Researcher: The target is proteasome assembly chaperone 4 from Mucorales, possibly just one domain of it. The site is a mostly helical, largely basic surface with an adjoining loop and strand, and the binder is an antibody Fv.

Target sequence: MAEPRFMIHQATHLFMTDPIYFQIVQMQGANMVWVGKQSGKMGDLAVSVPAFGSQNIPSATTVLGSDVKEYSRNLARRLALKYGEQFYVSLDISSQDDMLNAFVEKKLNELVKTTLV

Starting Fv: VH: QVQLLESGGKLVKPGGSLRLSCAASGFTFGNHLEIWIRQAPGKGLEWISYIFTKWGEKIYADSLMGRFTISRDNAKNSLYLQMNSLRTEDTAVYYCARTENPYRGDDDGGERVQHWGQGTLVTVSS VL: DIVMTQSPLSLPVTPGEPASISCRSSQSLLSELIGNLLEWYLQKPGQSPQLLIYLASNRESGVPDRFSGSGSGTDFTLKISRVEAEDAGVYYCMQTYSEPWTFGGGTKVEIK

Backbone model:
Amino acid sequence: MAEPRFMIHQATHLFMTDPIYFQIVQMQGANMVWVGKQSGKMGDLAVSVPAFGSQNIPSATTVLGSDVKEYSRNLARRLALKYGEQFYVSLDISSQDDMLNAFVEKKLNELVKTTLV
Amino acid sequence: QVQLLESGGKLVKPGGSLRLSCAASGFTFGNHLEIWIRQAPGKGLEWISYIFTKWGEKIYADSLMGRFTISRDNAKNSLYLQMNSLRTEDTAVYYCARTENPYRGDDDGGERVQHWGQGTLVTVSS
Amino acid sequence: DIVMTQSPLSLPVTPGEPASISCRSSQSLLSELIGNLLEWYLQKPGQSPQLLIYLASNRESGVPDRFSGSGSGTDFTLKISRVEAEDAGVYYCMQTYSEPWTFGGGTKVEIK
Repeated sequence: MAEPRFMIHQATHLFMTDPIYFQIVQMQGANMVWVGKQSGKMGDLAVSVPAFGSQNIPSATTVLGSDVKEYSRNLARRLALKYGEQFYVSLDISSQDDMLNAFVEKKLNELVKTTLV
Repeated sequence: QVQLLESGGKLVKPGGSLRLSCAASGFTFGNHLEIWIRQAPGKGLEWISYIFTKWGEKIYADSLMGRFTISRDNAKNSLYLQMNSLRTEDTAVYYCARTENPYRGDDDGGERVQHWGQGTLVTVSS
Repeated sequence: DIVMTQSPLSLPVTPGEPASISCRSSQSLLSELIGNLLEWYLQKPGQSPQLLIYLASNRESGVPDRFSGSGSGTDFTLKISRVEAEDAGVYYCMQTYSEPWTFGGGTKVEIK
């Protein structure tokens, strides 16, 4: 049997002067998305992915502790309906800044679109 | 054409349980949400829950969490709502509904609730 | 929860005249991914709701062009350019931006 394959996609975008880091771990049948302000967390998630396998995708979101669960879930719903794939979204950013949220959603959509094409 | 038909609504005493069914026809398995929405007599509409038909993920209104369970039988193409610990305020017409299958990459219609059943009346009374 | 406020509560209209219904949300419904996650429904007497408008301004297939939706963010409007007798019923806006999905309180359109 072929082993599960992971593809890791990363981008960095400046929001004003602040770098915002984006990561997508693409697995068979699922996409794990992380967005945050601390590049160290992006690296920690990327190193941990091989240990989880495709069946453990939800547990790989252990970095979820700082995001607003409702906003992340709604973004995952919108991505899943738009692209026809399953998404697990972890946002390690403030949910109270409407401009930042709009920026993140826009840039994430751009990254996902290129990842799935 | 998609058709939805609810069944199972009846008179139930407080504290009782009831399972509603929604039979769907005229469709193919796809990227949809299936939804329960209720309307108390003389009142507005209230969302209860949805389920992703493709992956089975379920989301509930917080006020109903723990008492109501949404589920789907893919072989029968049927949606269910299991209602436990019923209260008089649960008296309502219960509608099943379904989103249009909208996945087109750049076009966004995936959350429009185009298809509604006729509703089934649940009455919770002593 | 996102609060959806409709006005007016009741709207008596003479056939052939325009009608306008307002819906305001307690927070922005605009998704950069999809658009304004606001829908309009009509519930005719004795019937289930029917979708009229999705994404704030798109008419659902089969809906007459006398219905139009507009607005963005927190302020939305449904307009009927010339009301017909068959337009009587209760109109609801609904948001799908965040769970729980919430409806406005409804606007009852009555034909005088």

Modeller: Every structure and outcome here is a computer prediction, and nothing is measured. Numbering runs sequentially along each chain. Antibody residues are marked HC (heavy chain) or LC (light chain), and unmarked residues belong to the target. Each step is compared with the parent sequence, the best design so far.

Researcher: The first step is HC p.Phe52Asn/HC p.Glu111Ile/LC p.Ser98Ala. What do the original residues touch?

Modeller: HC Phe52 in CDR-H2 lies against Arg77, Ala80 and Leu81. HC Glu111 in CDR-H3 touches Leu81 and forms a salt bridge with Arg77, while LC Ser98 in CDR-L3 hydrogen-bonds to Asn74. Computed binding goes down sharply, and no reliable pose emerges. Losing an aromatic ring and a charge pair may matter, but the three effects cannot be separated.

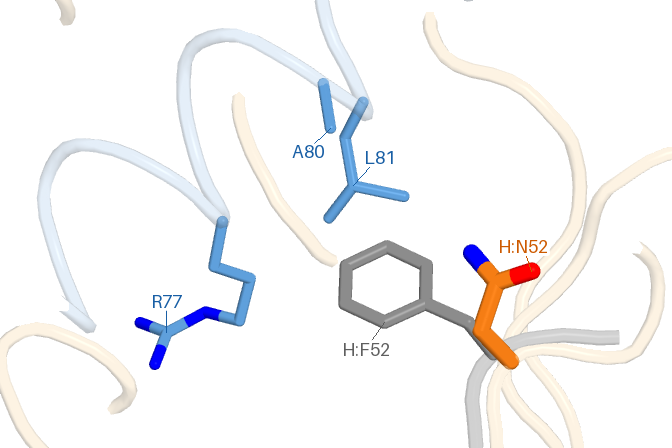
HC p.Phe52Asn is overlaid on the parent's pose near Arg77, Ala80 and Leu81, with the old side chain gray, the new one orange and target residues blue. Here and below, any dashes link polar atoms that lie close in one sampled model; the text goes by what most predictions agree on, which may be fewer bonds.

Researcher: What about LC p.Glu32Gly, in CDR-L1?

Modeller: LC Glu32 rests against Ala102, Glu105 and Lys106. The variant ranks higher and becomes the parent sequence. Glycine only grazes those residues, and LC Ser28 now reaches Asp98. Removing an acid beside Glu105, or freeing the loop's backbone, plausibly helps.

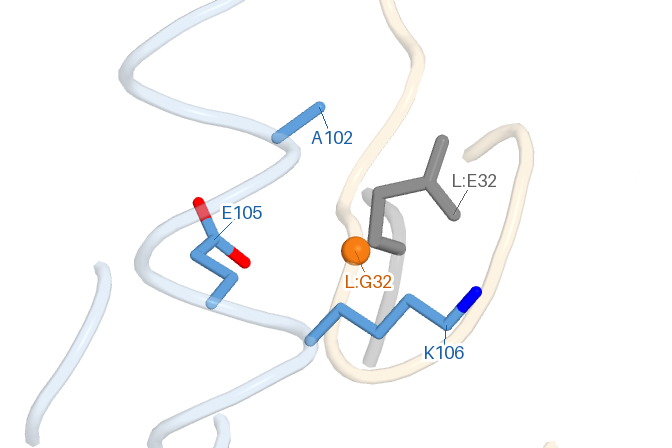
LC p.Glu32Gly is shown beside Ala102, Glu105 and Lys106.

Researcher: And HC p.Phe52Tyr/HC p.Trp55Arg/LC p.Ile34Arg?

Modeller: HC Phe52 covers Ala80 and Leu81, and HC Trp55 in CDR-H2 spans Ala80, Gly84, Glu85 and Gln86. LC Ile34 in CDR-L1 leans on Arg78. This design is far less likely to bind, by the model, and has no dependable pose. Two arginines replacing hydrophobic residues may suit a basic surface poorly, though no mutation is isolated.

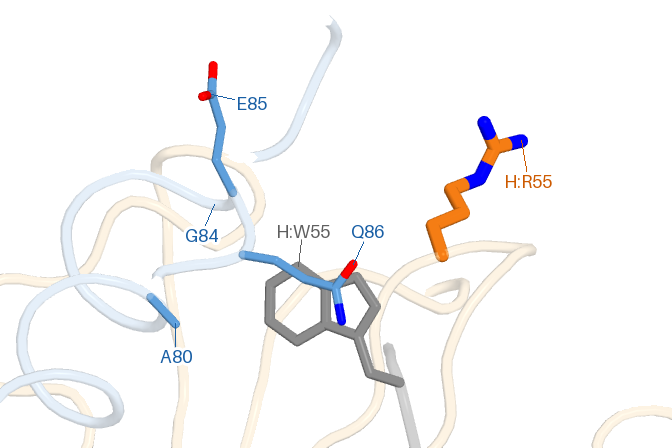
HC p.Trp55Arg is overlaid on the parent's pose near Ala80, Gly84, Glu85 and Gln86.

Researcher: How does HC p.Ile59Pro/LC p.Leu33Phe/LC p.Tyr97Ala fare?

Modeller: HC Ile59 in CDR-H2 touches Arg73. LC Leu33 in CDR-L1 nestles among Arg78, Leu79, Lys82 and Asn109, with a backbone hydrogen bond to Lys82. LC Tyr97 in CDR-L3 meets Arg78 through packing and a backbone bond. Predicted binding is reduced. The pose shifts, proline makes no lasting contact, phenylalanine loses Lys82, and alanine makes only backbone bonds, to Asn74 and Arg78. Any of these could contribute.

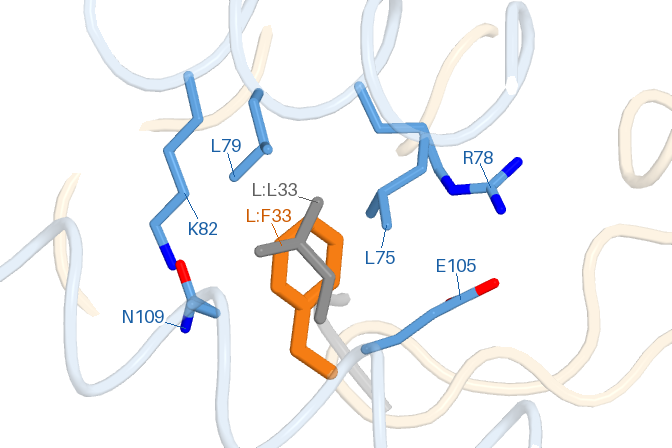
LC p.Leu33Phe is shown among Arg78, Leu79, Lys82 and Asn109.

Researcher: What does HC p.Glu57Asn do?

Modeller: HC Glu57 in CDR-H2 just brushes Arg73. Predicted binding is essentially unchanged, so the parent stays. Asparagine has similarly faint contact with Ser59, suggesting a peripheral position.

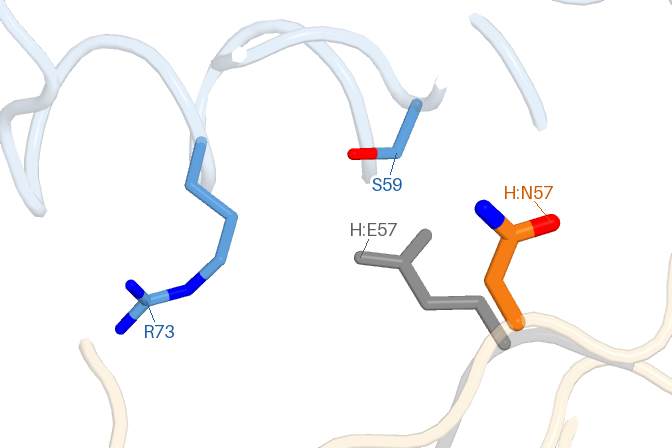
HC p.Glu57Asn is shown with Ser59 and Arg73.

Researcher: And LC p.Glu99Val, in CDR-L3?

Modeller: LC Glu99 forms salt bridges with Arg73 and Arg77. Computed binding goes up, and this mutation is carried forward. Valine sits against Arg77, and its backbone hydrogen-bonds to Asn74. Elsewhere, the LC Gly32 backbone bonds to Glu105, while HC Asn31 lets go of Ala80 and Leu81. Exposed salt bridges compete with water, so snug packing on arginine's hydrocarbon stem may be worth more.

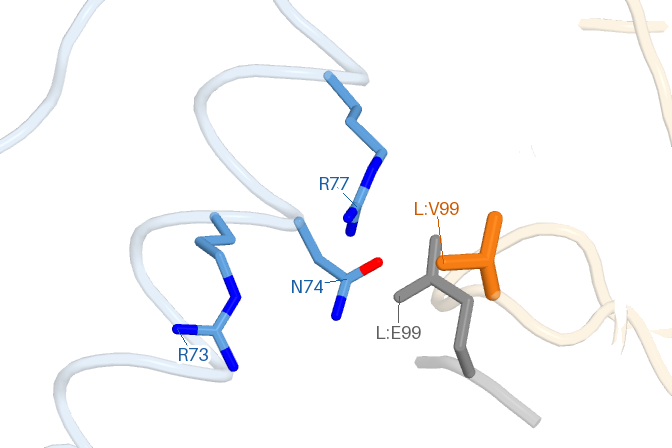
LC p.Glu99Val is shown with Arg73, Asn74 and Arg77.

Researcher: What happens with HC p.Glu34Asp/LC p.Leu30Phe/LC p.Ser98Ala?

Modeller: Neither HC Glu34 in CDR-H1 nor LC Leu30 in CDR-L1 holds a stable target contact, and LC Ser98 now simply rests on Asn74. The design is more likely to bind, by the model, and all three mutations join the parent sequence. Phenylalanine reaches Ala102, alanine stays on Asn74, and aspartate remains out of contact. The added hydrophobic packing may help, but the credit belongs to the set.

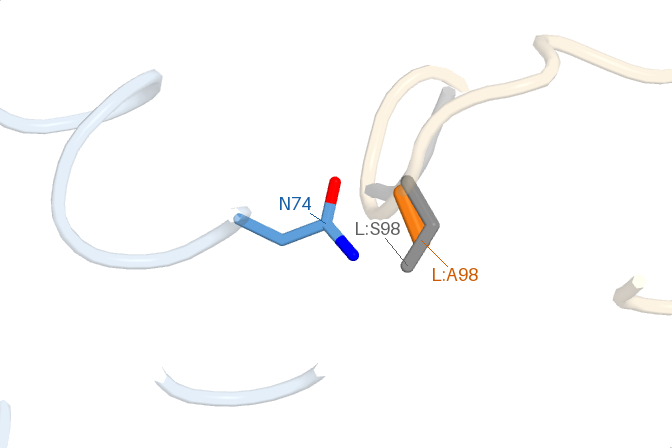
LC p.Ser98Ala is shown beside Asn74.

Researcher: How about LC p.Ser31Phe, in CDR-L1?

Modeller: LC Ser31 hydrogen-bonds to Glu105. The variant ranks much lower. The ring touches Tyr71, Asn74, Leu75, Arg78 and Glu105, but the hydrogen bond goes and the pose moves. LC Leu33 loses Arg78, Leu79 and its bond to Lys82, so the new contacts seem to come at its expense.

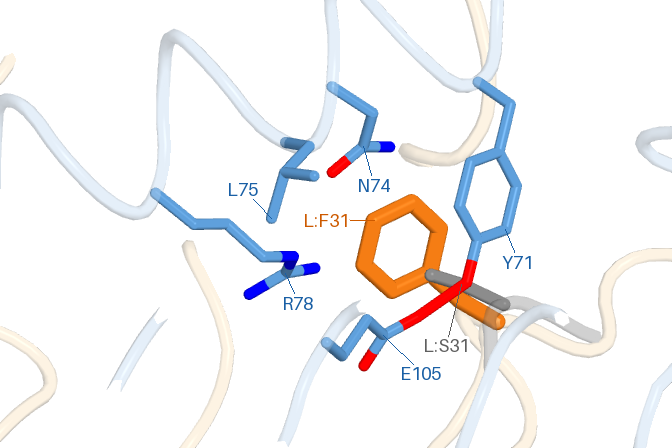
LC p.Ser31Phe is shown near Tyr71, Asn74, Leu75, Arg78 and Glu105, with the parent overlaid on the new pose.

Researcher: And LC p.Gly32Arg?

Modeller: LC Gly32 bonds to Glu105 through its backbone. Predicted binding is greatly reduced, with no trustworthy pose. Arginine could in principle pair with Glu105, but there may be too little room, and Lys106 is nearby.

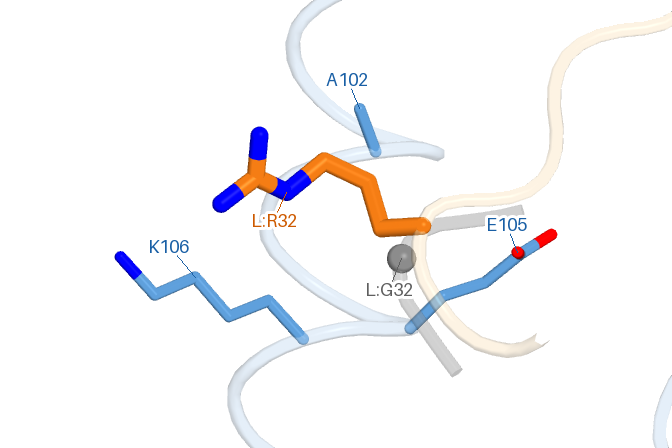
LC p.Gly32Arg is shown with Ala102, Glu105 and Lys106.

Researcher: What about LC p.Leu33Trp?

Modeller: LC Leu33 still fits among Arg78, Leu79, Lys82 and Asn109, its backbone bonded to Lys82. Computed binding goes down steeply. Tryptophan touches all four plus Glu105, but that bond disappears, as does the packing of LC Tyr97 on Arg78 and LC Ala98 on Asn74. Its bulk probably disturbs the light chain's fit, despite new CDR-H3 salt bridges.

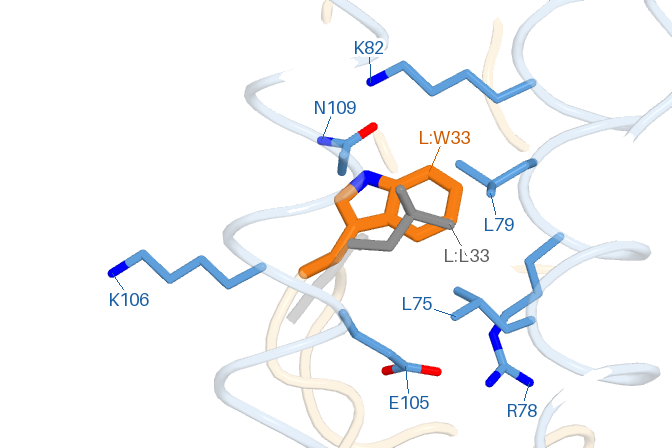
LC p.Leu33Trp is shown among Arg78, Leu79, Lys82, Glu105 and Asn109.

Researcher: How does LC p.Gly32Asn compare?

Modeller: The glycine again offers just its backbone bond to Glu105. This variant ranks far below the parent. Asparagine keeps that bond and adds one to the Ala102 backbone, while LC Phe30 loses Ala102 and LC Ala98 loses Asn74. Glutamate, arginine and asparagine all trail glycine here, suggesting that the loop needs its small size or backbone freedom.

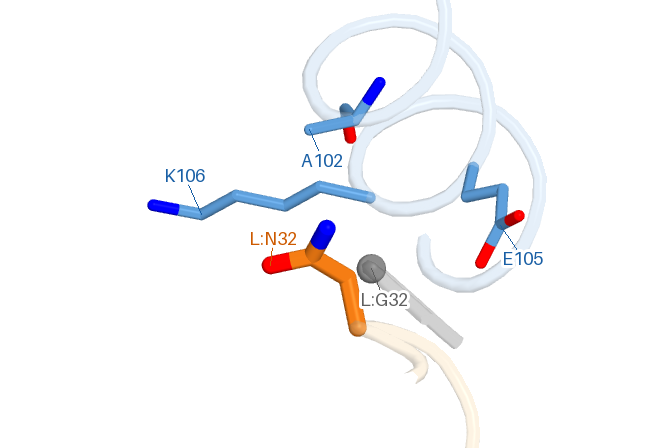
LC p.Gly32Asn is shown with Ala102, Glu105 and Lys106.

Researcher: And LC p.Val99Leu?

Modeller: LC Val99 lies against Arg77, with a backbone bond to Asn74. With leucine, the design is less likely to bind, by the model. The bond survives, but the Arg77 packing goes, as does LC Ala98's contact with Asn74. Valine's compact shape appears to matter as well as its hydrophobicity.

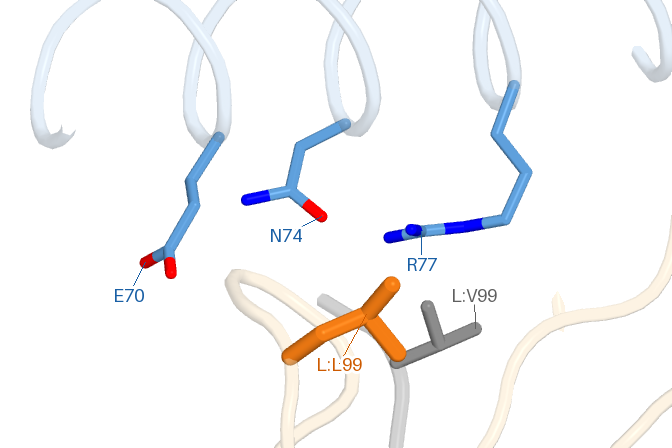
LC p.Val99Leu is shown with Glu70, Asn74 and Arg77.

Researcher: What comes of HC p.Phe52Val/HC p.Lys54Tyr/HC p.Glu111Trp?

Modeller: HC Phe52 and HC Glu111 both touch Leu81, and HC Lys54 in CDR-H2 rests on Gly84 and bonds to its backbone. Predicted binding is reduced. Tryptophan keeps Leu81, but valine and tyrosine make no lasting contact, and HC Leu33 in CDR-H1 also leaves Leu81. Thinner coverage of this patch is a plausible cause, with no single mutation to blame.

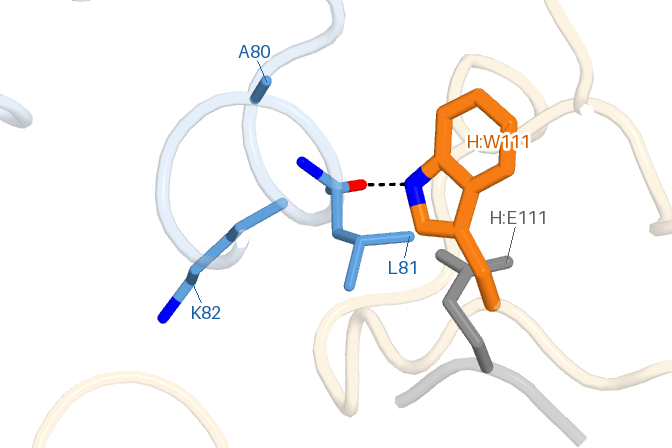
HC p.Glu111Trp is shown with Ala80, Leu81 and Lys82.

Researcher: What about LC p.Ser31Ala?

Modeller: The serine's hydroxyl bonds to Glu105. Computed binding goes down. Alanine touches Arg78 instead, and LC Ala98 slips off Asn74. Both replacements at this position forfeit the Glu105 bond, which points to a role for the hydroxyl.

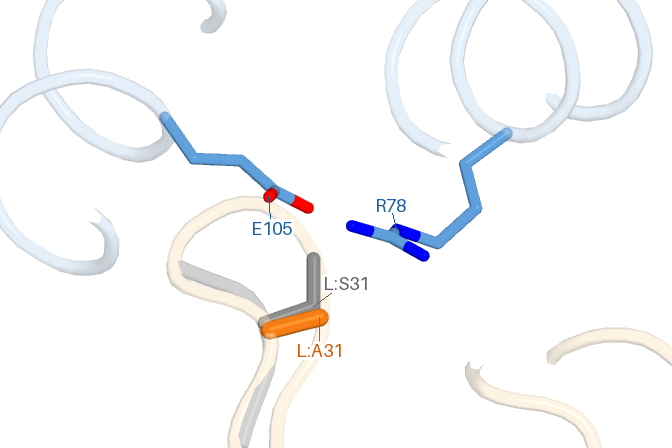
LC p.Ser31Ala is shown with Arg78 and Glu105.

Researcher: And LC p.Leu33Asp?

Modeller: The leucine contacts Arg78, Leu79, Lys82 and Asn109. The variant ranks lower. Aspartate forms a salt bridge with Lys82 and a hydrogen bond with Asn109, but sits near the like-charged Glu105 and abandons Arg78 and Leu79 as the pose shifts. Charge pairing apparently cannot replace leucine's fit.

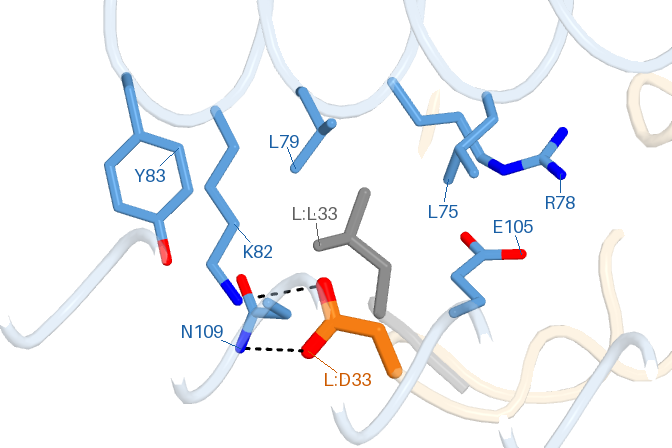
LC p.Leu33Asp is shown among Arg78, Leu79, Lys82, Glu105 and Asn109.

Researcher: Which design comes out best overall?

Modeller: The one carrying HC p.Glu34Asp/LC p.Leu30Phe/LC p.Glu32Gly/LC p.Ser98Ala/LC p.Glu99Val. It ranks far above the start, and its predicted interface is confident.

Final Fv: VH: QVQLLESGGKLVKPGGSLRLSCAASGFTFGNHLDIWIRQAPGKGLEWISYIFTKWGEKIYADSLMGRFTISRDNAKNSLYLQMNSLRTEDTAVYYCARTENPYRGDDDGGERVQHWGQGTLVTVSS VL: DIVMTQSPLSLPVTPGEPASISCRSSQSLFSGLIGNLLEWYLQKPGQSPQLLIYLASNRESGVPDRFSGSGSGTDFTLKISRVEAEDAGVYYCMQTYAVPWTFGGGTKVEIK

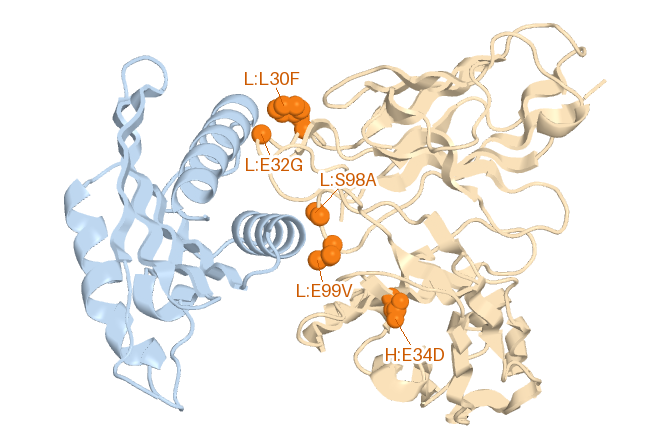
The final complex shows the target in pale blue, the binder in pale orange and side chains that differ from the start as orange spheres.

Researcher: So what does this target want from a binder?

Modeller: The predictions favor a close-fitting CDR-L1, with serine at LC 31 for Glu105, glycine at LC 32, and leucine at LC 33 against Arg78, Leu79, Lys82 and Asn109. In CDR-L3 they favor a compact valine at LC 99 against Arg77.

Other contacts have support only from combined mutations: LC Phe30 on Ala102, LC Ile34 and LC Tyr97 on Arg78, HC Phe52 on Leu81, and HC Lys54 and HC Trp55 around Gly84. HC Asp106 pairs with Lys113, but is never varied.

The predictions argue against bulky side chains at LC 31 to 33 and against stripping hydrophobic cover from the patch around Leu81. Although the site is basic, acids at LC 32, 33 and 99 all rank below the uncharged residues kept there, so shape appears to count for more than extra salt bridges.